The binder covered a broad surface of a DUF2262 domain-containing protein from Bacillus pumilus. At its centre lay β-strands that mixed aromatic, aliphatic and acidic side chains, bordered by loops, a stretch of helix and the end of the chain. The binder was a 65-residue minibinder built from two helices. Every structure and binding outcome described here was computed rather than measured.

Target sequence: MLEEAKKPVFYHNDLLGTFELVKGLDLFETTIQWSNQECLLYFNLEEDEKVNDSLRTARQLMKEQTTWDASIKSFAANQLLELAKDWQEQDDSSETQEELTLDQFMSRISLESLHAYPDGEFEVYCHDGDLFWGHVIIVSGNINGTFQDAHIAG

Starting binder sequence: SRERLIEVLEEYIERAEEDYRKIREILESGDTSAEARINLSRYVIRFLYHLSFVIKLGIYLYLNQ

Predicted starting complex, target first:
């Protein structure tokens, strides 16, 4: 395929900026501001080299990011608080440890990256705030307001 | 508790196995649509994260018997 030399390495969007192609995964990556912090945004190349549907998903999240940030963290806390308490019990010998609350859980985690999909689905990867020894927290949901799963990984 | 962490390990082995099965299903289908590529990328990434977790937790449990 001699005409492949002009394949773009970058995708430019007037609203979201410049995206770089991650070779081998057909995945675009850029840095966005989420709750006054840097966050990576990922989306895939769609049919006919388009990205329109993934960007629609991302825009809906960003438009209401304060609400989404709280909802994502609340869902993660409700799913994982008891596991985090069990994790703390494994971490050290018997000494005074504060009971971990939902609010403390939510305040300690932050979004590291967000993957937007064409069908309104998204996945966020969160810094764990040392709740899980540096493992990542993954939350899956849809812009229609539903959440599917929250778990640790990495 | 240690028993709780073993249950978590077992859950994540199952998650990784499910990711692998979905990857194989896509590869065996011959489907080359954009939707298939997106799902393949999604499941490969999830597989790597779930497997990395299983390895780390397994080593921790082994070393802290």
């Amino acid at each position: 395929m001699l005409e492949e030399a002009k394949k773009p390495v970058f995708y430019h969007n007037d609203l979201l900026g410049t995206f770089e192609l991650v070779k081998g995964l057909d995945l675009f990556e850029t840095t966005i501001q989420w709750s006054n912090q840097e966050c990576l945004l990922y989306f895939n190349l769609e049919e006919d080299e388009k990205v329109n549907d993934s960007l629609r998903t991302a825009r809906q999240l960003m438009k209401e990011q304060t609400t989404w940030d709280a909802s994502i963290k609340s869902f993660a806390a409700n799913q994982l608080l008891e596991l985090a308490k069990d994790w703390q019990e494994q971490d050290d010998s018997s000494e005074t440890q504060e009971e971990l609350t939902l609010d403390q859980f939510m305040s300690r985690i932050s979004l590291e990256s967000l993957h937007a999909y064409p069908d309104g689905e998204f996945e966020v990867y969160c810094h764990d705030g040392d709740l899980f020894w540096g493992h990542v927290i993954i939350v899956s949901g849809n812009i229609n307001g539903t959440f599917q799963d929250a778990h640790i990984a990495g | 508790s240690r028993e709780r962490l073993i249950e978590v390990l077992e859950e994540y082995i199952e998650r990784a196995e499910e990711d692998y099965r979905k990857i194989r299903e896509i590869l065996e289908s011959g489907d080359t649509s954009a939707e298939a590529r997106i799902n393949l990328s999604r499941y490969v990434i999830r597989f790597l994260y779930h497997l990395s977790f299983v390895i780390k937790l397994g080593i921790y449990l082994y070393l802290n018997q």

Each round applied mutations to the working design, the best binder up to that point, and compared the variant with it.

## Round 1: V8D+I38A+Y60N

In the first helix, V8 grazed target L83. In the second, I38 rested against target N44, Y117 and P118, and Y60 against W133. In the V8D+I38A+Y60N variant, the predicted interaction with the target was weakened, and the starting design was retained. No reliable binding arrangement emerged. Shrinking hydrophobic side chains or making them polar may have removed too much buried surface, but no single mutation could be blamed.

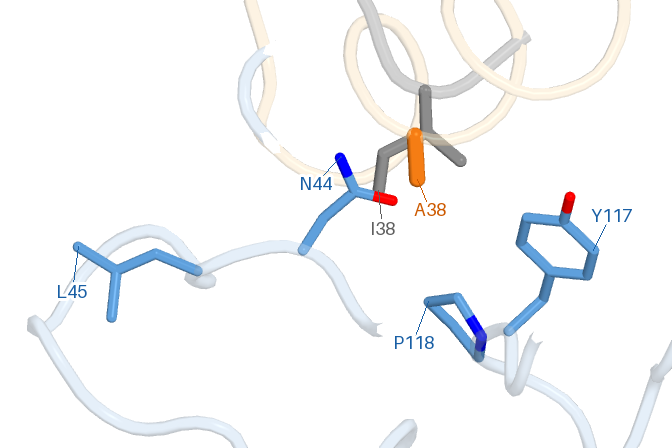
The I38A site with target N44, L45, Y117 and P118; in all close-ups the old side chain is gray, the new one orange and the target's residues blue. Each close-up shows one of several predicted models, with close polar atoms joined by dashes; some don't hold up in repeat predictions, and the text doesn't count them.

## Round 2: L5P

L5, early in the first helix, lay against target W87 and Q90. L5P probably made no difference to predicted binding, and it was not adopted. The proline kept no lasting contact, suggesting that the leucine's packing was dispensable. Proline is also more easily accommodated near the start of a helix than in its middle.

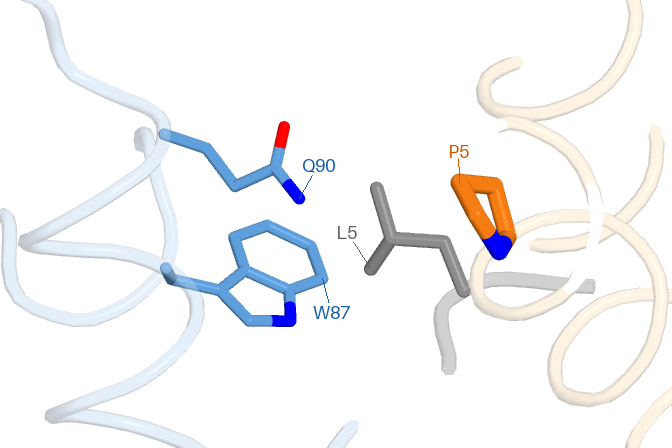
L5P beside target W87 and Q90.

## Round 3: L51F

L51, in the second helix, had no consistent contact with the target. The L51F variant showed better predicted binding and became the working design. The phenylalanine also stayed clear of the target, and neighbouring S52 lost its hydrogen bond to the backbone of target G154. The contacts did not explain the gain, although altered packing within the binder was one possibility.

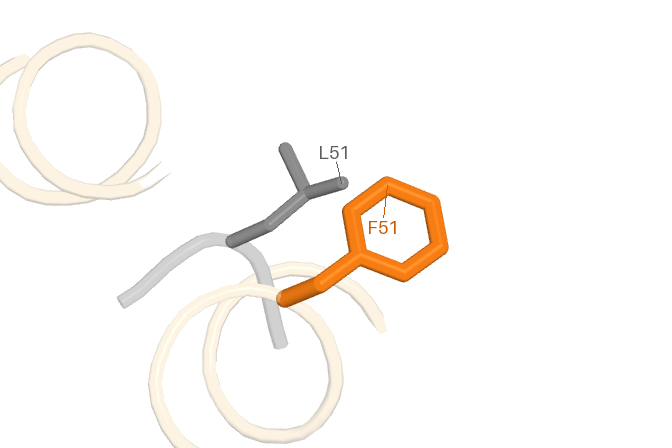
L51F, with no target residue near enough to draw.

## Round 4: D31S

D31 sat in the loop between the binder's helices, with no regular target partner. Computed ranking placed D31S below the working design, and the aspartate was kept. Serine found no partner either, so the contacts offered no explanation; the aspartate may have helped to shape the loop.

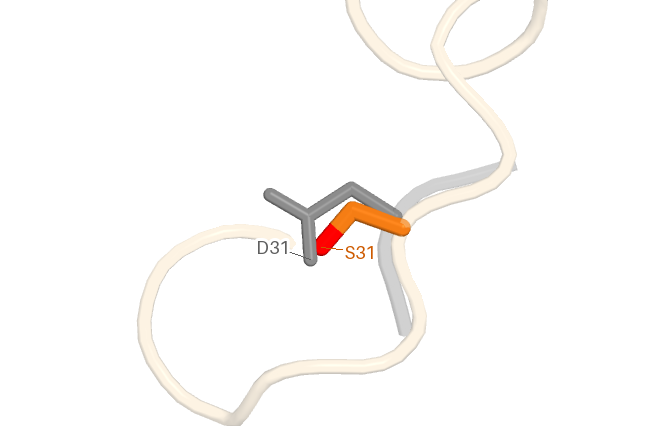
D31S, with no target residue within drawing range.

## Round 5: R15P

R15, midway along the first helix, formed a salt bridge with target D149 and leaned on H151. The R15P variant looked like a far worse binder in the prediction and was discarded. The binder shifted, bringing the proline against target G154. Binder V44 now touched target L25, and I45 touched L27 and Y42, while R4 and L5 lost their hold on target D86 and W87, respectively. Proline both removed a charge pair and probably disrupted the helix, since it lacks a backbone hydrogen-bond donor.

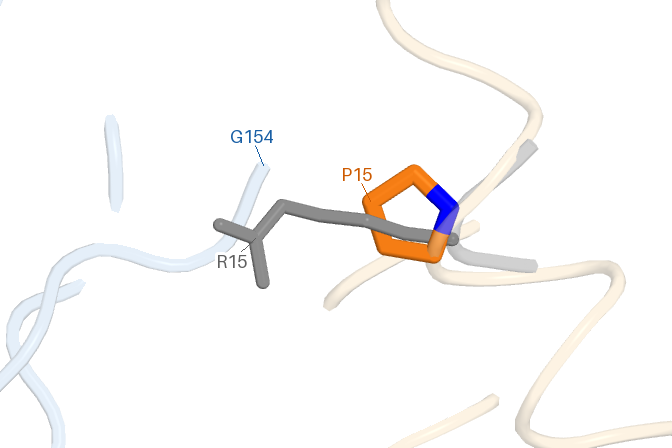
R15P near target G154, with the old binder superimposed on the new pose.

## Round 6: L5A+I45L+K56R

L5 contacted target W87 and Q90. In the second helix, I45 touched target H115, while K56 lay along H135 and G154 and hydrogen-bonded to the G154 backbone. The computed verdict on L5A+I45L+K56R was an impaired binder, and it was set aside. A5 lost the leucine's contacts, L45 met target Y125 instead of H115, and R56 reproduced the lysine's interactions. Because L5P had been tolerated, lost packing at position 5 seemed an insufficient explanation, but the cause was not isolated.

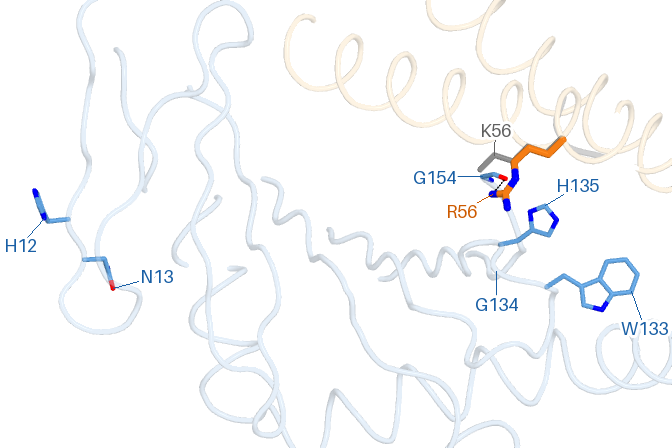
K56R among target residues including W133, H135 and G154.

## Round 7: S1G

S1, at the binder's amino terminus, only brushed target Q90 in the working design. In the S1G variant, the modelled interaction with the target was preserved, and serine stayed. Glycine made the same marginal contact, suggesting that this side chain contributed little.

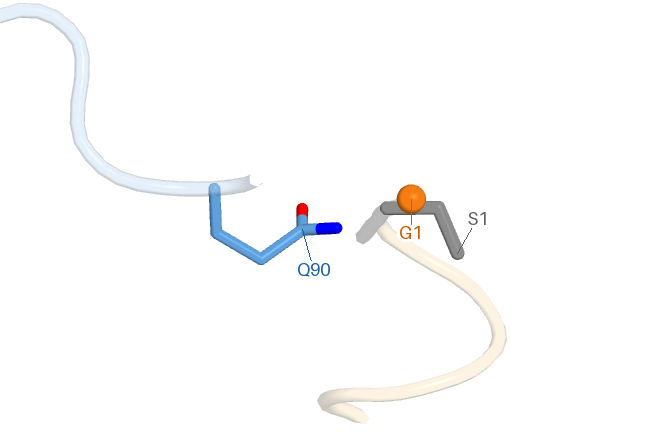
S1G next to target Q90.

## Round 8: R46H+L48I+S52V

In the second helix, R46 formed a salt bridge with target E123, L48 had no stable target contact, and S52 hydrogen-bonded to target N13 and touched G154. R46H+L48I+S52V probably improved binding, according to the prediction, and all three mutations were carried forward. H46 hydrogen-bonded to E123, I48 remained without a partner, and V52 kept the G154 contact without the hydrogen bond. Histidine may have fitted the strand surface better, or valine may have supplied useful nonpolar bulk; this round could not separate them.

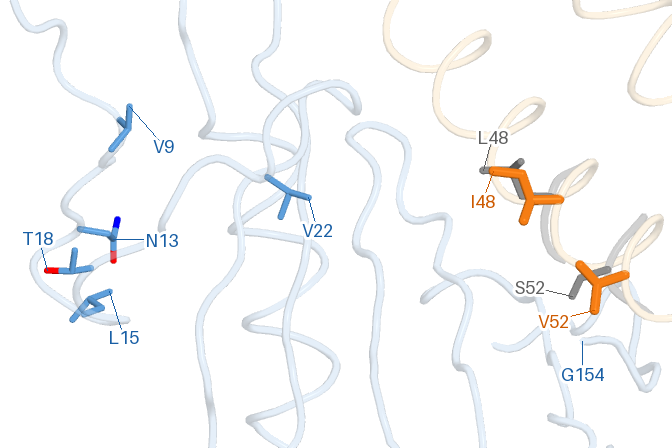
S52V and L48I, with target residues including N13 and G154.

## Round 9: H46R

H46R reversed one of those mutations, replacing the histidine that hydrogen-bonded to target E123. The variant showed poorer predicted binding, so histidine was retained. Arginine restored the salt bridge, yet this evidently did not compensate. The comparison favored histidine in this background, perhaps because its compact ring reached E123 at a lower cost in flexibility and desolvation.

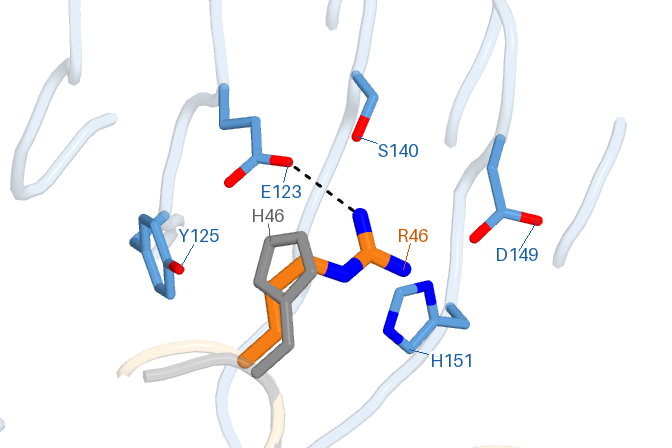
H46R with target residues including E123, Y125 and H151.

## Round 10: R37A

R37, near the start of the second helix, formed a salt bridge with target D26. Computed ranking placed R37A far below the working design, and it was rejected. Alanine made no persistent contact, having neither the reach nor the charge to engage D26. The size of the loss suggested that this pair anchored one end of the helix.

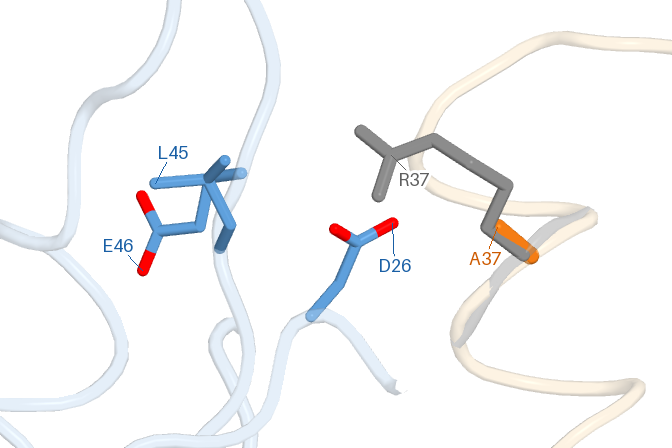
R37A with target D26, L45 and E46.

## Round 11: F53Y

F53, in the second helix, nestled among target W87, H135, I152 and A153. As modelled, the F53Y variant looked like a much worse binder, and phenylalanine was kept. Tyrosine touched the same residues, although binder Y49 lost its packing against target G154. The added hydroxyl gained no hydrogen bond to the target and probably crowded a snug, largely nonpolar site.

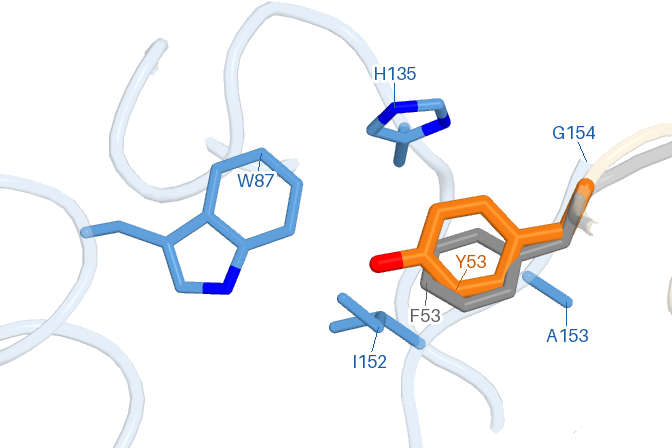
F53Y amid target W87, H135, I152, A153 and G154.

## Round 12: Y12A

Y12, in the first helix, lay against target H151 and I152 and hydrogen-bonded to the I152 backbone. The computed verdict on Y12A was a greatly improved binder, which became the working design. Alanine had no sustained target contact, and binder Y49 lost its packing against target A153 and G154, but binder R4 and V8 both settled against target L83. The bulky tyrosine may have propped the first helix away from the target, at a cost exceeding the value of its own contacts.

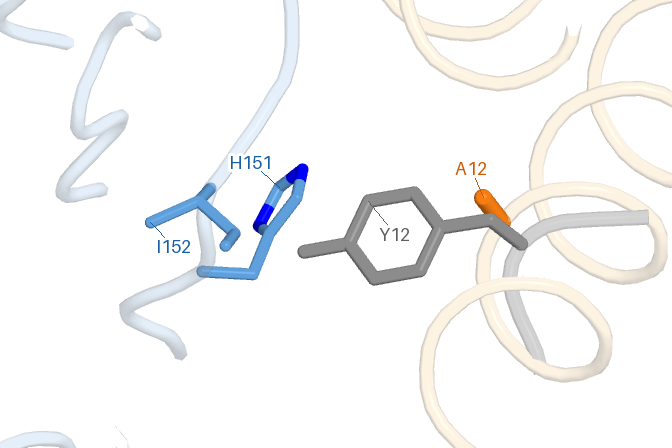
Y12A opposite target H151 and I152.

## Round 13: R42M

R42, in the second helix, rested on target Y117 and formed salt bridges with E121 and E123. In the R42M variant, the predicted interaction was preserved, and the working design stood. Methionine kept the Y117 contact without the charge pairs, suggesting that a long side chain covering the aromatic ring was sufficient here.

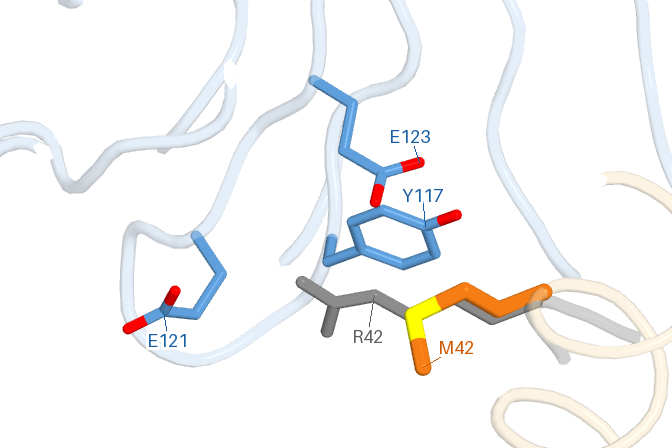
R42M with target Y117, E121 and E123.

## Round 14: V8D+V44T+H46R

V8 now lay against target L83 and W87, V44 in the second helix had no firm target contact, and H46 touched and hydrogen-bonded to target E123. V8D+V44T+H46R probably made no difference to predicted binding and was not taken up. D8 hydrogen-bonded to W87, T44 remained unengaged, and R46 formed a salt bridge with E123. Elsewhere, binder L5 reached target W133, S41 hydrogen-bonded to target N44, and R4 lost its salt bridge with target D86. Since H46R alone had been unfavorable, either the accompanying mutations offset it or its cost had changed after Y12A.

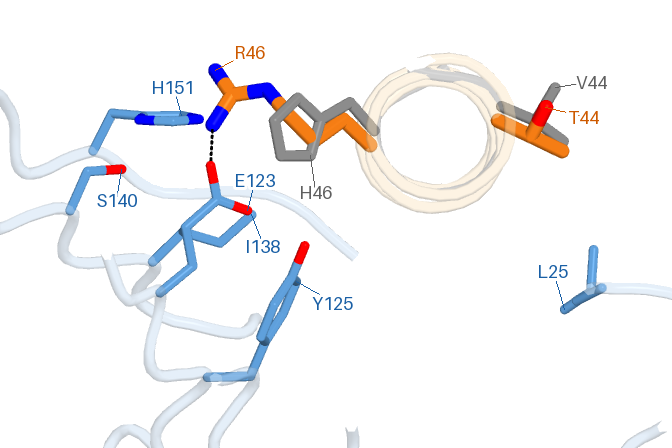
H46R and V44T, with target residues including L25, E123 and Y125.

## Round 15: R15Y+S41F+G58A

R15 paired with target D149 and touched H151. In the second helix, S41 hydrogen-bonded to the backbone of target L25, and G58 made no steady contact. The R15Y+S41F+G58A variant showed poorer predicted binding and was dropped. Y15 kept the H151 contact and hydrogen-bonded to D149, F41 met target L27 and H115, and A58 found no partner. Binder R37 gained a hydrogen bond to the backbone of target L45. These additions may not have repaid the lost salt bridge and serine hydrogen bond, though the individual effects were unresolved.

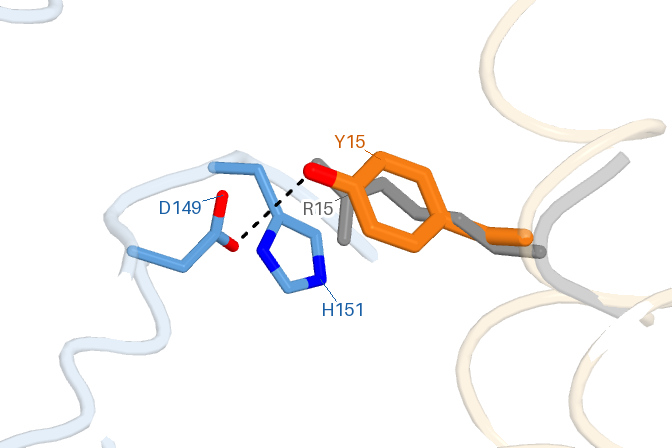
R15Y with target D149 and H151.

## Round 16: R2L

R2, at the start of the first helix, made glancing contact with target Q90. Computed ranking placed R2L level with the working design, which was unchanged. L2 hydrogen-bonded to Q90 through its backbone, and binder S41 gained a hydrogen bond to target N44. Neither involved the leucine side chain, consistent with a permissive position.

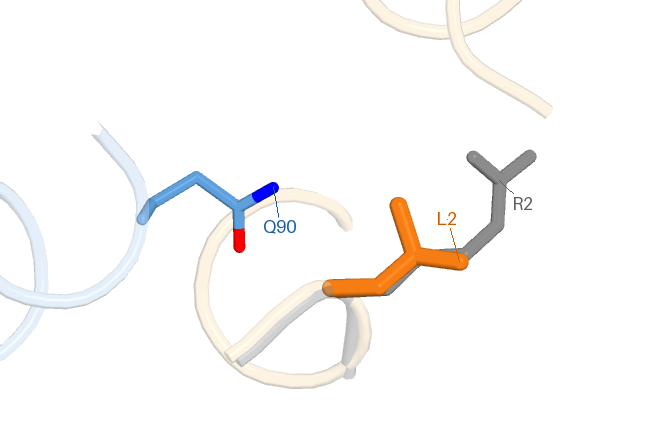
R2L close to target Q90.

## Round 17: Y60H

Y60, late in the second helix, lay against target W133. In the prediction, the Y60H variant looked like neither a better nor a worse binder, and tyrosine remained. Histidine maintained the W133 contact, and the bond between binder S41 and target N44 appeared again. A smaller aromatic ring apparently served equally well.

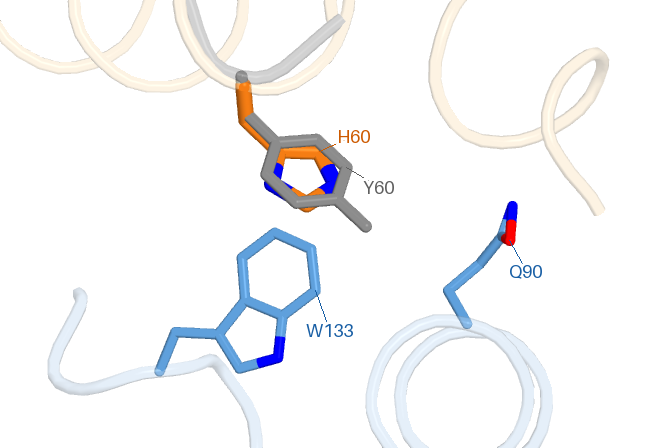
Y60H with target Q90 and W133.

## Round 18: S33H+A34R+H50L

S33, in the binder's loop, skimmed target E47. In the second helix, A34 fitted against target E46 and E47, hydrogen-bonding to E47 through its backbone, and H50 hydrogen-bonded to target H151. The computed verdict on S33H+A34R+H50L was an impaired binder, and it was not kept. H33 still skimmed E47, R34 scarcely reached either glutamate, and L50 only grazed target H151, I152 and A153. Binder Y49 also lost contact with target V136. Arginine may have been too bulky for the close approach that alanine allowed, and leucine could not replace the histidine's hydrogen bond, but neither was tested alone.

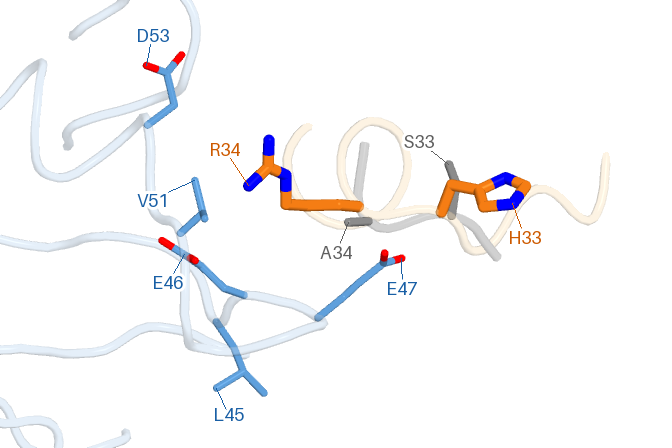
A34R and S33H, with target residues including E46 and E47.

## The resulting design and the target's preferences

The best design overall came from round 12 and carried Y12A+R46H+L48I+L51F+S52V. Its predicted binding was far better than that of the starting design, and its interface was modelled with confidence.

Final binder sequence: SRERLIEVLEEAIERAEEDYRKIREILESGDTSAEARINLSRYVIHFIYHFVFVIKLGIYLYLNQ

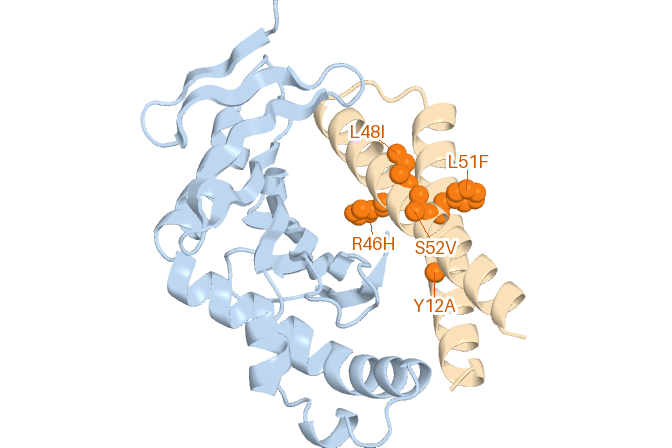
The final complex, with the target in pale blue, the binder in pale orange and the side chains that differ from the start as orange spheres.

The predictions favored a second helix held by arginine at 37 against target D26 and by phenylalanine at 53 against target H135, I152 and A153. Between them, position 46 did best with histidine facing target E123, at least when tested alone, while position 42 accepted arginine or methionine over target Y117. Further along, either tyrosine or histidine at 60 suited target W133. Binder A34, I38, S41, Y49, H50 and K56 completed this face, although their individual contributions were not established. Phenylalanine at 51 was favored without touching the target.

On the first helix, the predictions favored arginine at 15 opposite target D149 and a small residue at 12, which accompanied closer packing against target L83. Positions 1, 2 and 5 tolerated the single substitutions tried. The changes to avoid were proline at 15, loss of the long basic side chain at 37, a hydroxyl on the ring at 53, tyrosine at 12 and, less severely, serine at loop position 31. Overall, the modelled surface rewarded close fit and particular charge pairs more than the mere addition of contacts.